Shaping a nanobody against an archaeal adenylyltransferase

The target is a protein adenylyltransferase, possibly just one domain of it, from an unclassified Candidatus Micrarchaeota organism. The site spans the start of its chain, a neighboring helix and the strand at its far end, and mixes hydrophobic side chains with lysines.

The target sequence: MKGRVGSLLKRIVSFLVANGACEVKLFGSYARGQQRKGSDVDLLVEFKGRKSLLEVVGLENRLAEKFGIKIELLSEEALSPYLRESVLKEAKVLL

The starting binder, a nanobody of 117 residues: QVQLAESGGGLVQPGGSLRLSCSASGGTLDILDMGWYRQAPGKQRELVASIDMIFGKGTNYADSVKGRFTISRDNVEKRVYLEMNNLKPEDTAVYYCNADVVFGEYWGQGTQVTVSS

This is the structural model for those sequences.
Amino acid sequence: MKGRVGSLLKRIVSFLVANGACEVKLFGSYARGQQRKGSDVDLLVEFKGRKSLLEVVGLENRLAEKFGIKIELLSEEALSPYLRESVLKEAKVLL
Amino acid sequence: QVQLAESGGGLVQPGGSLRLSCSASGGTLDILDMGWYRQAPGKQRELVASIDMIFGKGTNYADSVKGRFTISRDNVEKRVYLEMNNLKPEDTAVYYCNADVVFGEYWGQGTQVTVSS
């Protein structure tokens, strides 16, 4: 039943929940169905409690090691003001 | 709390056609994929067809229905259809709509499809 990308997203979100995520949304090419081989997975993430930039970069590195693709983690507050509305319109709620 | 509602089942003669529909409502999470399973008396429930709801292009079909069944989704992206052509008696089953989210899946109540002379 499940597609390969859906299975990938389930595993990514499970990893993030184990590391304190309480909200995860997908945006970018994967949310639009326009991803290609090598495309980044772009996620908006909220964490329980605060995480430093270093901690977030550490999670991105661990995700890249575990899944073999680049996964970018952003908060809504980190989105460019010029892109925020359009990104939130396309976002898909995963968690 | 996604709720799935199926329709379109019925009685049809061999060689005939039916179109099943399933709509999803409720829930706060976006659905990753939707699809159809079927279960005939005395048999295990089996995948018939599935379609990606987020990622745009992925479909999957059981070998027994390839070329005869087509899964599609409509403008609202939370509704799917199964167009069943050249139906055979062995397609007789209860057809269940299924929807998958990150941490779970949901099932419809099922709709009976009967292919008989």

Residues are numbered sequentially along each chain, not by an antibody scheme. All structures and binding changes here are computed predictions, not observations. Each mutant is made from the best design so far, the incumbent, and compared with it. The residues being changed always belong to the binder.

Asp33 in CDR1 rests against the target's Lys2. Is Asp33 to Ser expected to strengthen or weaken binding? Neither, and the starting design stays. Serine only grazes Lys2, so this contact seems to contribute little at this stage.

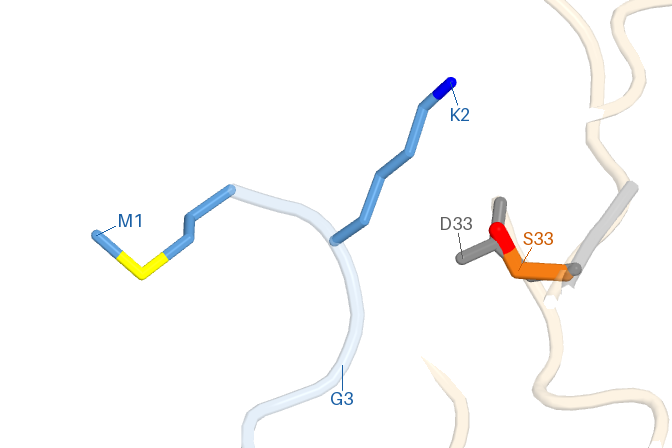
Asp33 to Ser near target Met1, Lys2 and Gly3, with the old side chain gray, the new one orange and target residues blue. Throughout, dashed lines are the polar contacts of just the one model drawn; some don't hold up in repeat predictions, and the text doesn't count them.

Gly35 in CDR1 has no consistent contact with the target, while Ile54 in CDR2 touches target Lys92. Is Gly35 to Val with Ile54 to Gln a predicted improvement or a regression? A large regression. The mutant has no reliable modelled pose. Valine may crowd the nanobody's own fold, or glutamine may be too polar for its surroundings.

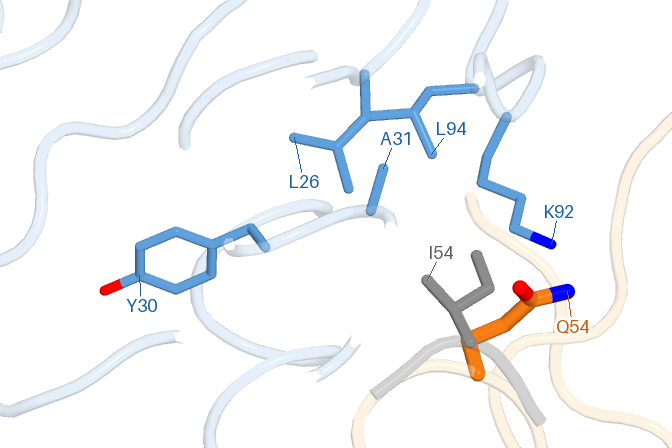
Ile54 to Gln near target Leu26, Tyr30, Lys92 and Leu94.

If we instead change Ile54 to Phe alone, replacing the side chain beside target Lys92, do we lose predicted affinity? No, we gain it, and this mutant becomes the incumbent. The ring reaches target Leu9, Leu26 and Leu94 as well as Lys92, and the backbone hydrogen-bonds to Lys92. Binder Val101 also gains a backbone hydrogen bond to target Lys10, although binder Phe55 gives up Leu9. The likely benefit is fuller coverage of a hydrophobic patch that isoleucine did not reach.

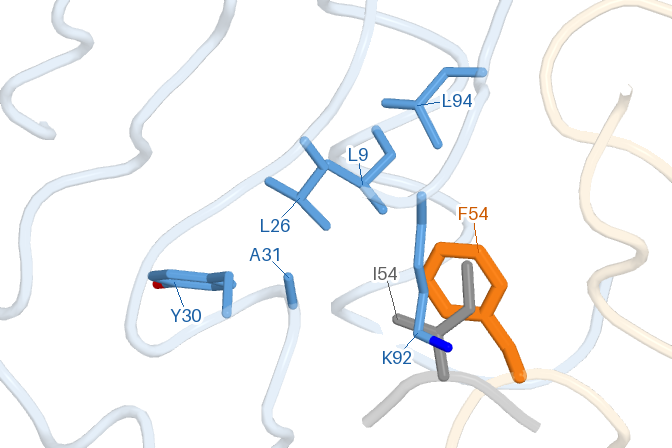
Ile54 to Phe among target Leu9, Leu26, Lys92 and Leu94.

In CDR3, Asp100 forms a salt bridge with target Lys10, and Phe103 lies on target Val13, Val17 and Leu95. Should Asp100 to Glu with Phe103 to Trp raise or lower affinity? It is expected to lower it, so neither change is kept. Glutamate preserves the salt bridge, and tryptophan adds target Ser14 to the old contacts. These contacts do not explain the loss, but they show that touching more of the target need not help.

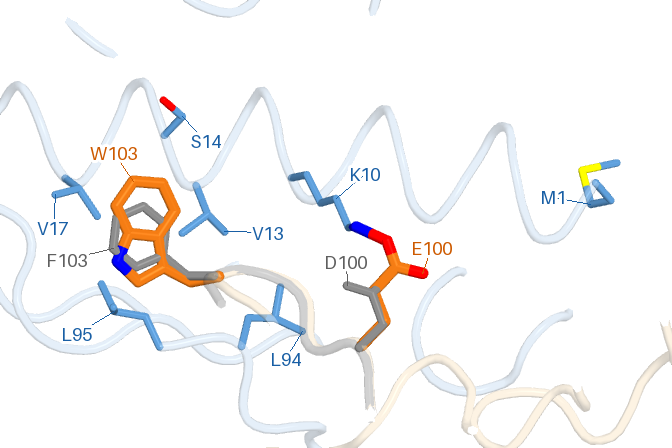
Asp100 to Glu and Phe103 to Trp beside target Lys10, Val13, Ser14, Val17 and Leu95.

Val102 in CDR3 sits against target Leu9, Lys10, Val13 and Leu94. Is Val102 to Leu a step forward or back in predicted binding? A step back. Leucine touches the same residues, but binder Asp100 and Val101 lose their bonds to Lys10, and binder Phe103 leaves target Val17. The larger side chain probably nudges the loop out of position.

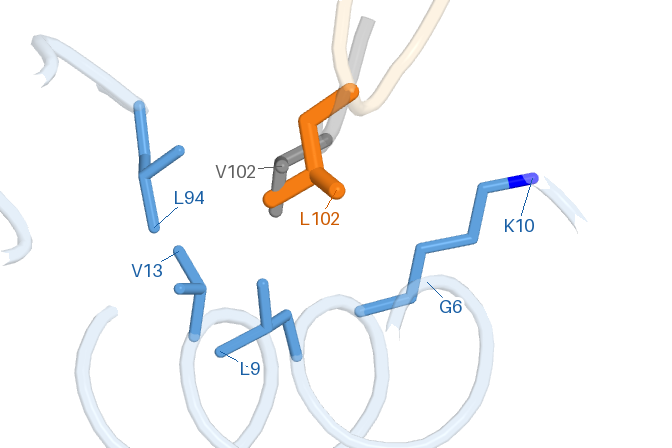
Val102 to Leu against target Leu9, Lys10, Val13 and Leu94.

Leu29 in CDR1 touches target Val93 and Leu95, and Phe54 covers the leucine patch beside target Lys92. If we make Leu29 to Trp and Phe54 to Glu, does predicted affinity fall? Yes, steeply, and no dependable pose emerges. Placing a charge among leucines is a plausible cause, though the bulky tryptophan could also be responsible.

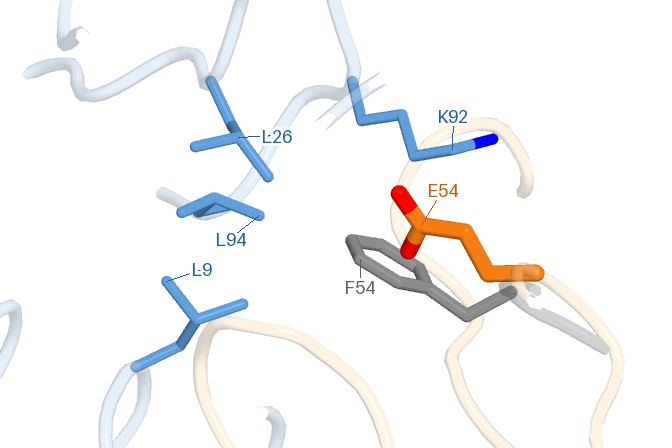
Phe54 to Glu, laid onto the earlier design's pose, near target Leu9, Leu26, Lys92 and Leu94.

Phe54 still occupies that patch, and Phe103 still lies on target Val13, Val17 and Leu95. Are Phe54 to Met and Phe103 to Met together expected to enhance or reduce affinity? They are expected to enhance it, and both enter the new incumbent. Met54 touches only target Lys92 and Leu94, while binder Phe55 takes over Leu9 and Leu26. Met103 rests on target Val13 and Ser14. Flexible methionines may let neighboring residues settle better, but this mutant cannot divide the credit between them.

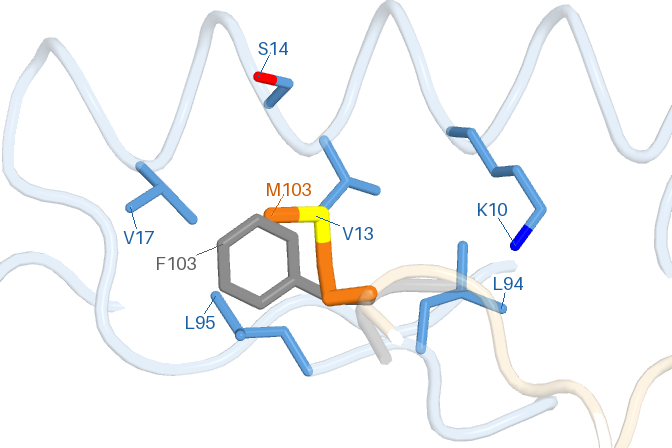
Phe103 to Met near target Val13, Ser14, Val17 and Leu95.

Asp100 now pairs with both Lys2 and Lys10 of the target, and Met103 touches Val13 and Ser14. Does Asp100 to Ser with Met103 to Phe improve or worsen predicted binding? It worsens it greatly. Serine hydrogen-bonds to Lys10 but cannot form salt bridges. Phenylalanine regains target Val17, while binder Val102 loses a backbone hydrogen bond to Lys10. The missing negative charge is the natural suspect, though it is not tested alone.

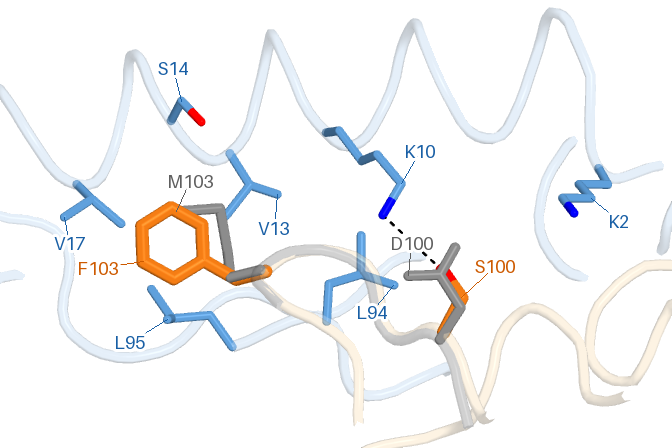
Asp100 to Ser and Met103 to Phe near target Lys2, Lys10, Val13 and Val17.

Asp30 in CDR1 touches target Lys92 and hydrogen-bonds to the backbone of Val93 through both its backbone and its side chain. If we pair Asp30 to Glu with Met103 to Phe, again replacing the residue on target Val13 and Ser14, do we lose affinity? No, predicted affinity is about the same, and the incumbent stands. Glu30 keeps the backbone bond but not the side-chain one, and Phe103 extends to target Val17 and Leu95. Phenylalanine is tolerated here, which points more firmly to Ser100 as the previous mutant's problem.

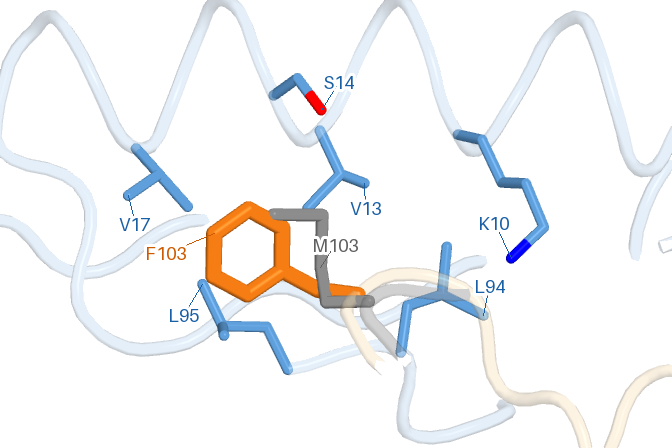
Met103 to Phe beside target Val13, Ser14, Val17 and Leu95.

Phe55 in CDR2 nestles against target Val5, Leu9 and Leu26. Is Phe55 to Tyr expected to tighten or loosen binding? Neither, so it is not adopted. Tyrosine keeps Val5, leaves the leucines for target Tyr30, Arg32 and Gly33, and hydrogen-bonds to the backbone of Tyr30. Binder Met54 shifts from target Leu94 to Leu9. The new polar contact seems roughly to offset the lost hydrophobic ones.

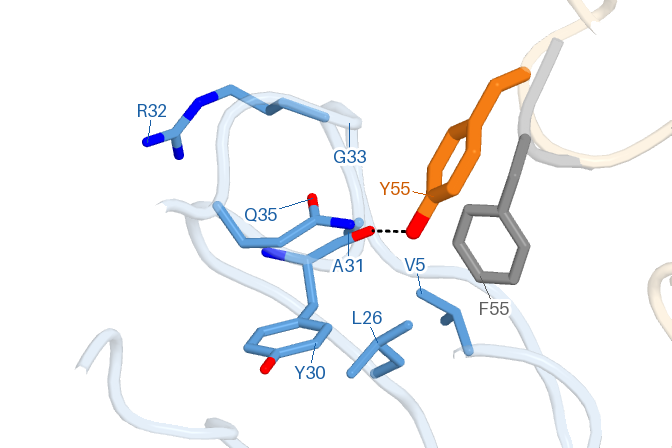
Phe55 to Tyr near target Val5, Tyr30, Arg32 and Gly33.

Asp30 remains bonded to target Val93 beside Lys92, and Phe55 remains on target Val5 and the leucines. Is Asp30 to Gln with Phe55 to Tyr better or worse in predicted binding? Better, and both changes are carried forward. Gln30 retains the Lys92 contact and the backbone bond to Val93, while Tyr55 again bonds to the backbone of target Tyr30. Since tyrosine alone made no clear difference, glutamine appears to tip the balance, at least in its company. The contacts do not show why, although a neutral amide may be easier than an acid to shield from water.

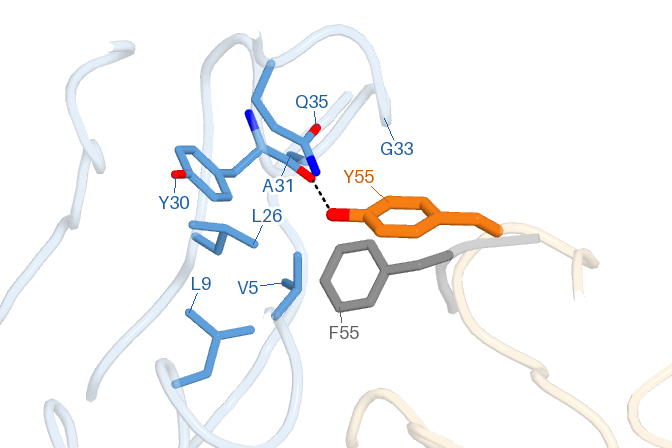
Phe55 to Tyr near target Val5, Leu9, Tyr30 and Gly33.

Asp33 now makes a salt bridge with target Lys2, while Asp52 in CDR2 has no lasting target contact. If we make Asp33 to Tyr and Asp52 to Tyr, is predicted affinity lost? Yes, a great deal, and the mutant cannot be placed with confidence. Swapping small acids for large rings may both crowd the interface and weaken attraction to the target's lysines.

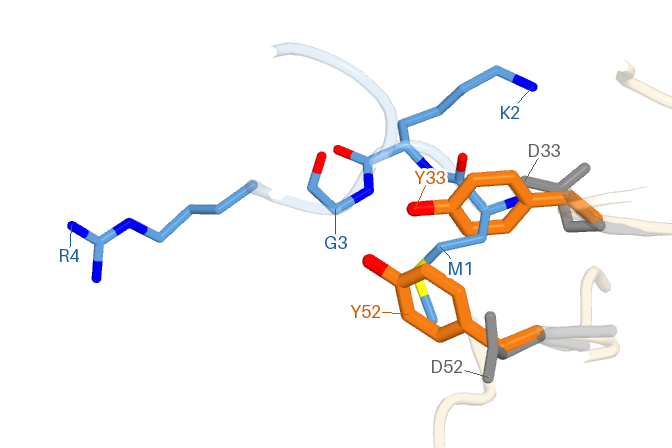
Asp33 to Tyr and Asp52 to Tyr, laid onto the earlier design's pose, near target Met1, Lys2 and Arg4.

Asp52 stays clear of the target, and Asp100 pairs with target Lys10. Should Asp52 to Glu with Asp100 to Glu raise or lower affinity? It is expected to lower it. Glu52 reaches target Lys2, and Glu100 keeps its salt bridge while adding a hydrogen bond to the backbone of target Met1. However, binder Met54 loses target Leu9. The longer acids may pull the binder slightly off the hydrophobic patch.

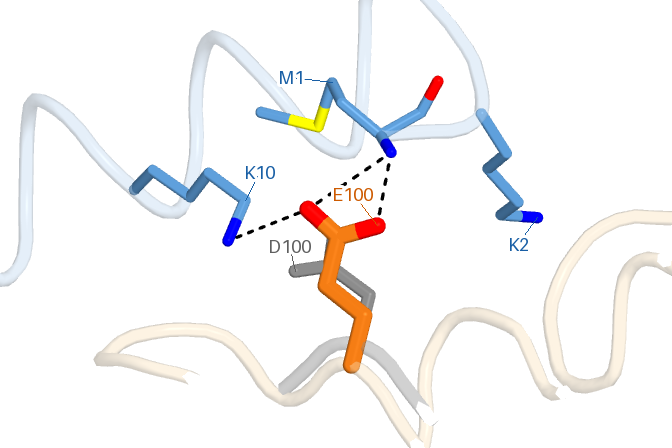
Asp100 to Glu beside target Met1, Lys2 and Lys10.

Thr28 in CDR1 only brushes target Val93, and Asp100 holds its salt bridge to target Lys10. Is Thr28 to Pro with Asp100 to Glu a predicted improvement or a regression? Neither; it performs on par and is set aside. Proline settles against Val93, and glutamate keeps the bridge. Glu100 can therefore be tolerated, so its earlier partners may explain those losses, unless proline is masking a cost here.

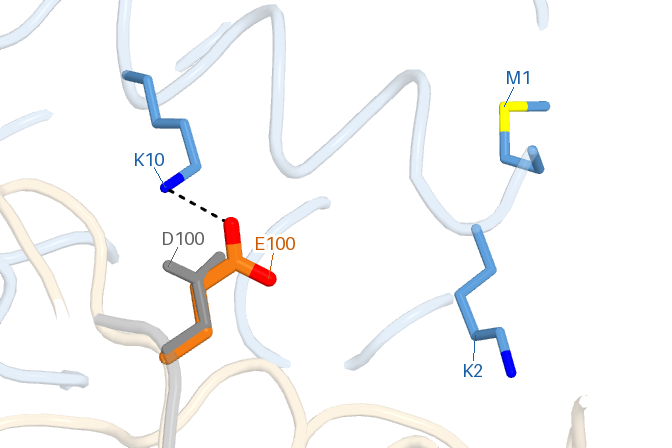
Asp100 to Glu near target Met1, Lys2 and Lys10.

Asp52 still lacks a regular partner, and Val102 fits against target Leu9, Lys10, Val13 and Leu94. If we make Asp52 to Arg and Val102 to Phe, do we lose predicted affinity? Yes, heavily, with no trustworthy pose to inspect. Arginine could be repelled by target Lys2, and phenylalanine is larger than the leucine that already fared worse at position 102. Either could account for the result.

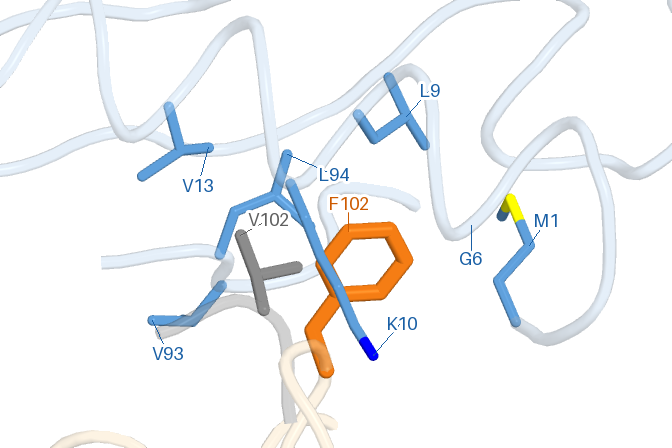
Val102 to Phe near target Leu9, Lys10, Val13 and Leu94.

Met54 touches target Leu9 and Lys92. Is Met54 to Phe expected to enhance or reduce affinity? It is expected to reduce it, so methionine stays. The ring keeps Leu9 but loses Lys92, and does not recover the broad contacts it once made. Phenylalanine beat isoleucine when binder residue 55 was Phe; beside Tyr55 and the other accumulated changes, a flexible chain seems to fit better.

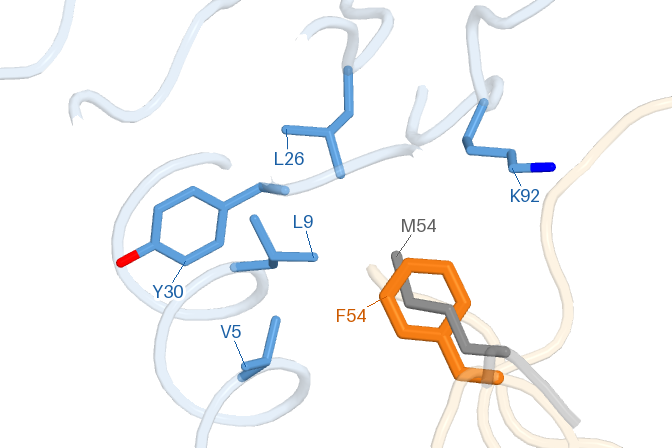
Met54 to Phe near target Leu9, Leu26 and Lys92.

The best design overall carries Asp30 to Gln, Ile54 to Met, Phe55 to Tyr and Phe103 to Met. It is predicted to bind far better than the start, and its interface is modelled with confidence.

Its sequence: QVQLAESGGGLVQPGGSLRLSCSASGGTLQILDMGWYRQAPGKQRELVASIDMMYGKGTNYADSVKGRFTISRDNVEKRVYLEMNNLKPEDTAVYYCNADVVMGEYWGQGTQVTVSS

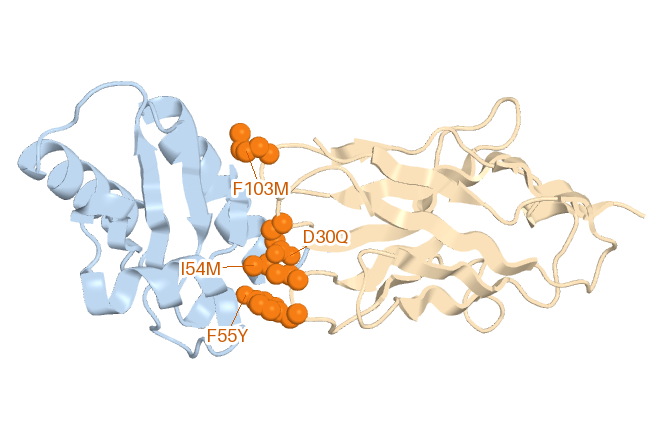
The final complex, with the target pale blue, the binder pale orange and side chains that differ from the start as orange spheres.

The predictions favor a binder that covers this target's hydrophobic surface with moderately sized side chains and meets its lysines with acids. In CDR1, Leu29 lies on target Val93 and Leu95, and Gln30 pairs backbone to backbone with Val93. Asp33 meets target Lys2, although serine did about as well early on. In CDR2, position 54 suits a flexible hydrophobic residue spanning target Leu9 and Lys92. Position 55 takes an aromatic ring against target Val5, with tyrosine also bonding to the backbone of target Tyr30.

In CDR3, the predictions favor an acid at position 100 for target Lys10, the backbone of Val101 bonded to that same lysine, and a compact valine at 102. Position 103 takes methionine over target Val13 and Ser14, with phenylalanine apparently tolerated.

The clearest things to avoid are enlarging Val102 and restoring Phe54 in the final setting. Polar or charged residues at 54, loss of the acid at 100, replacement of Asp52 and added bulk at 29, 33, 35 or 103 also accompany weaker predicted binding, though only in paired changes. Throughout, the predictions favor side chains that fit with their neighbors over those that merely touch more of the target.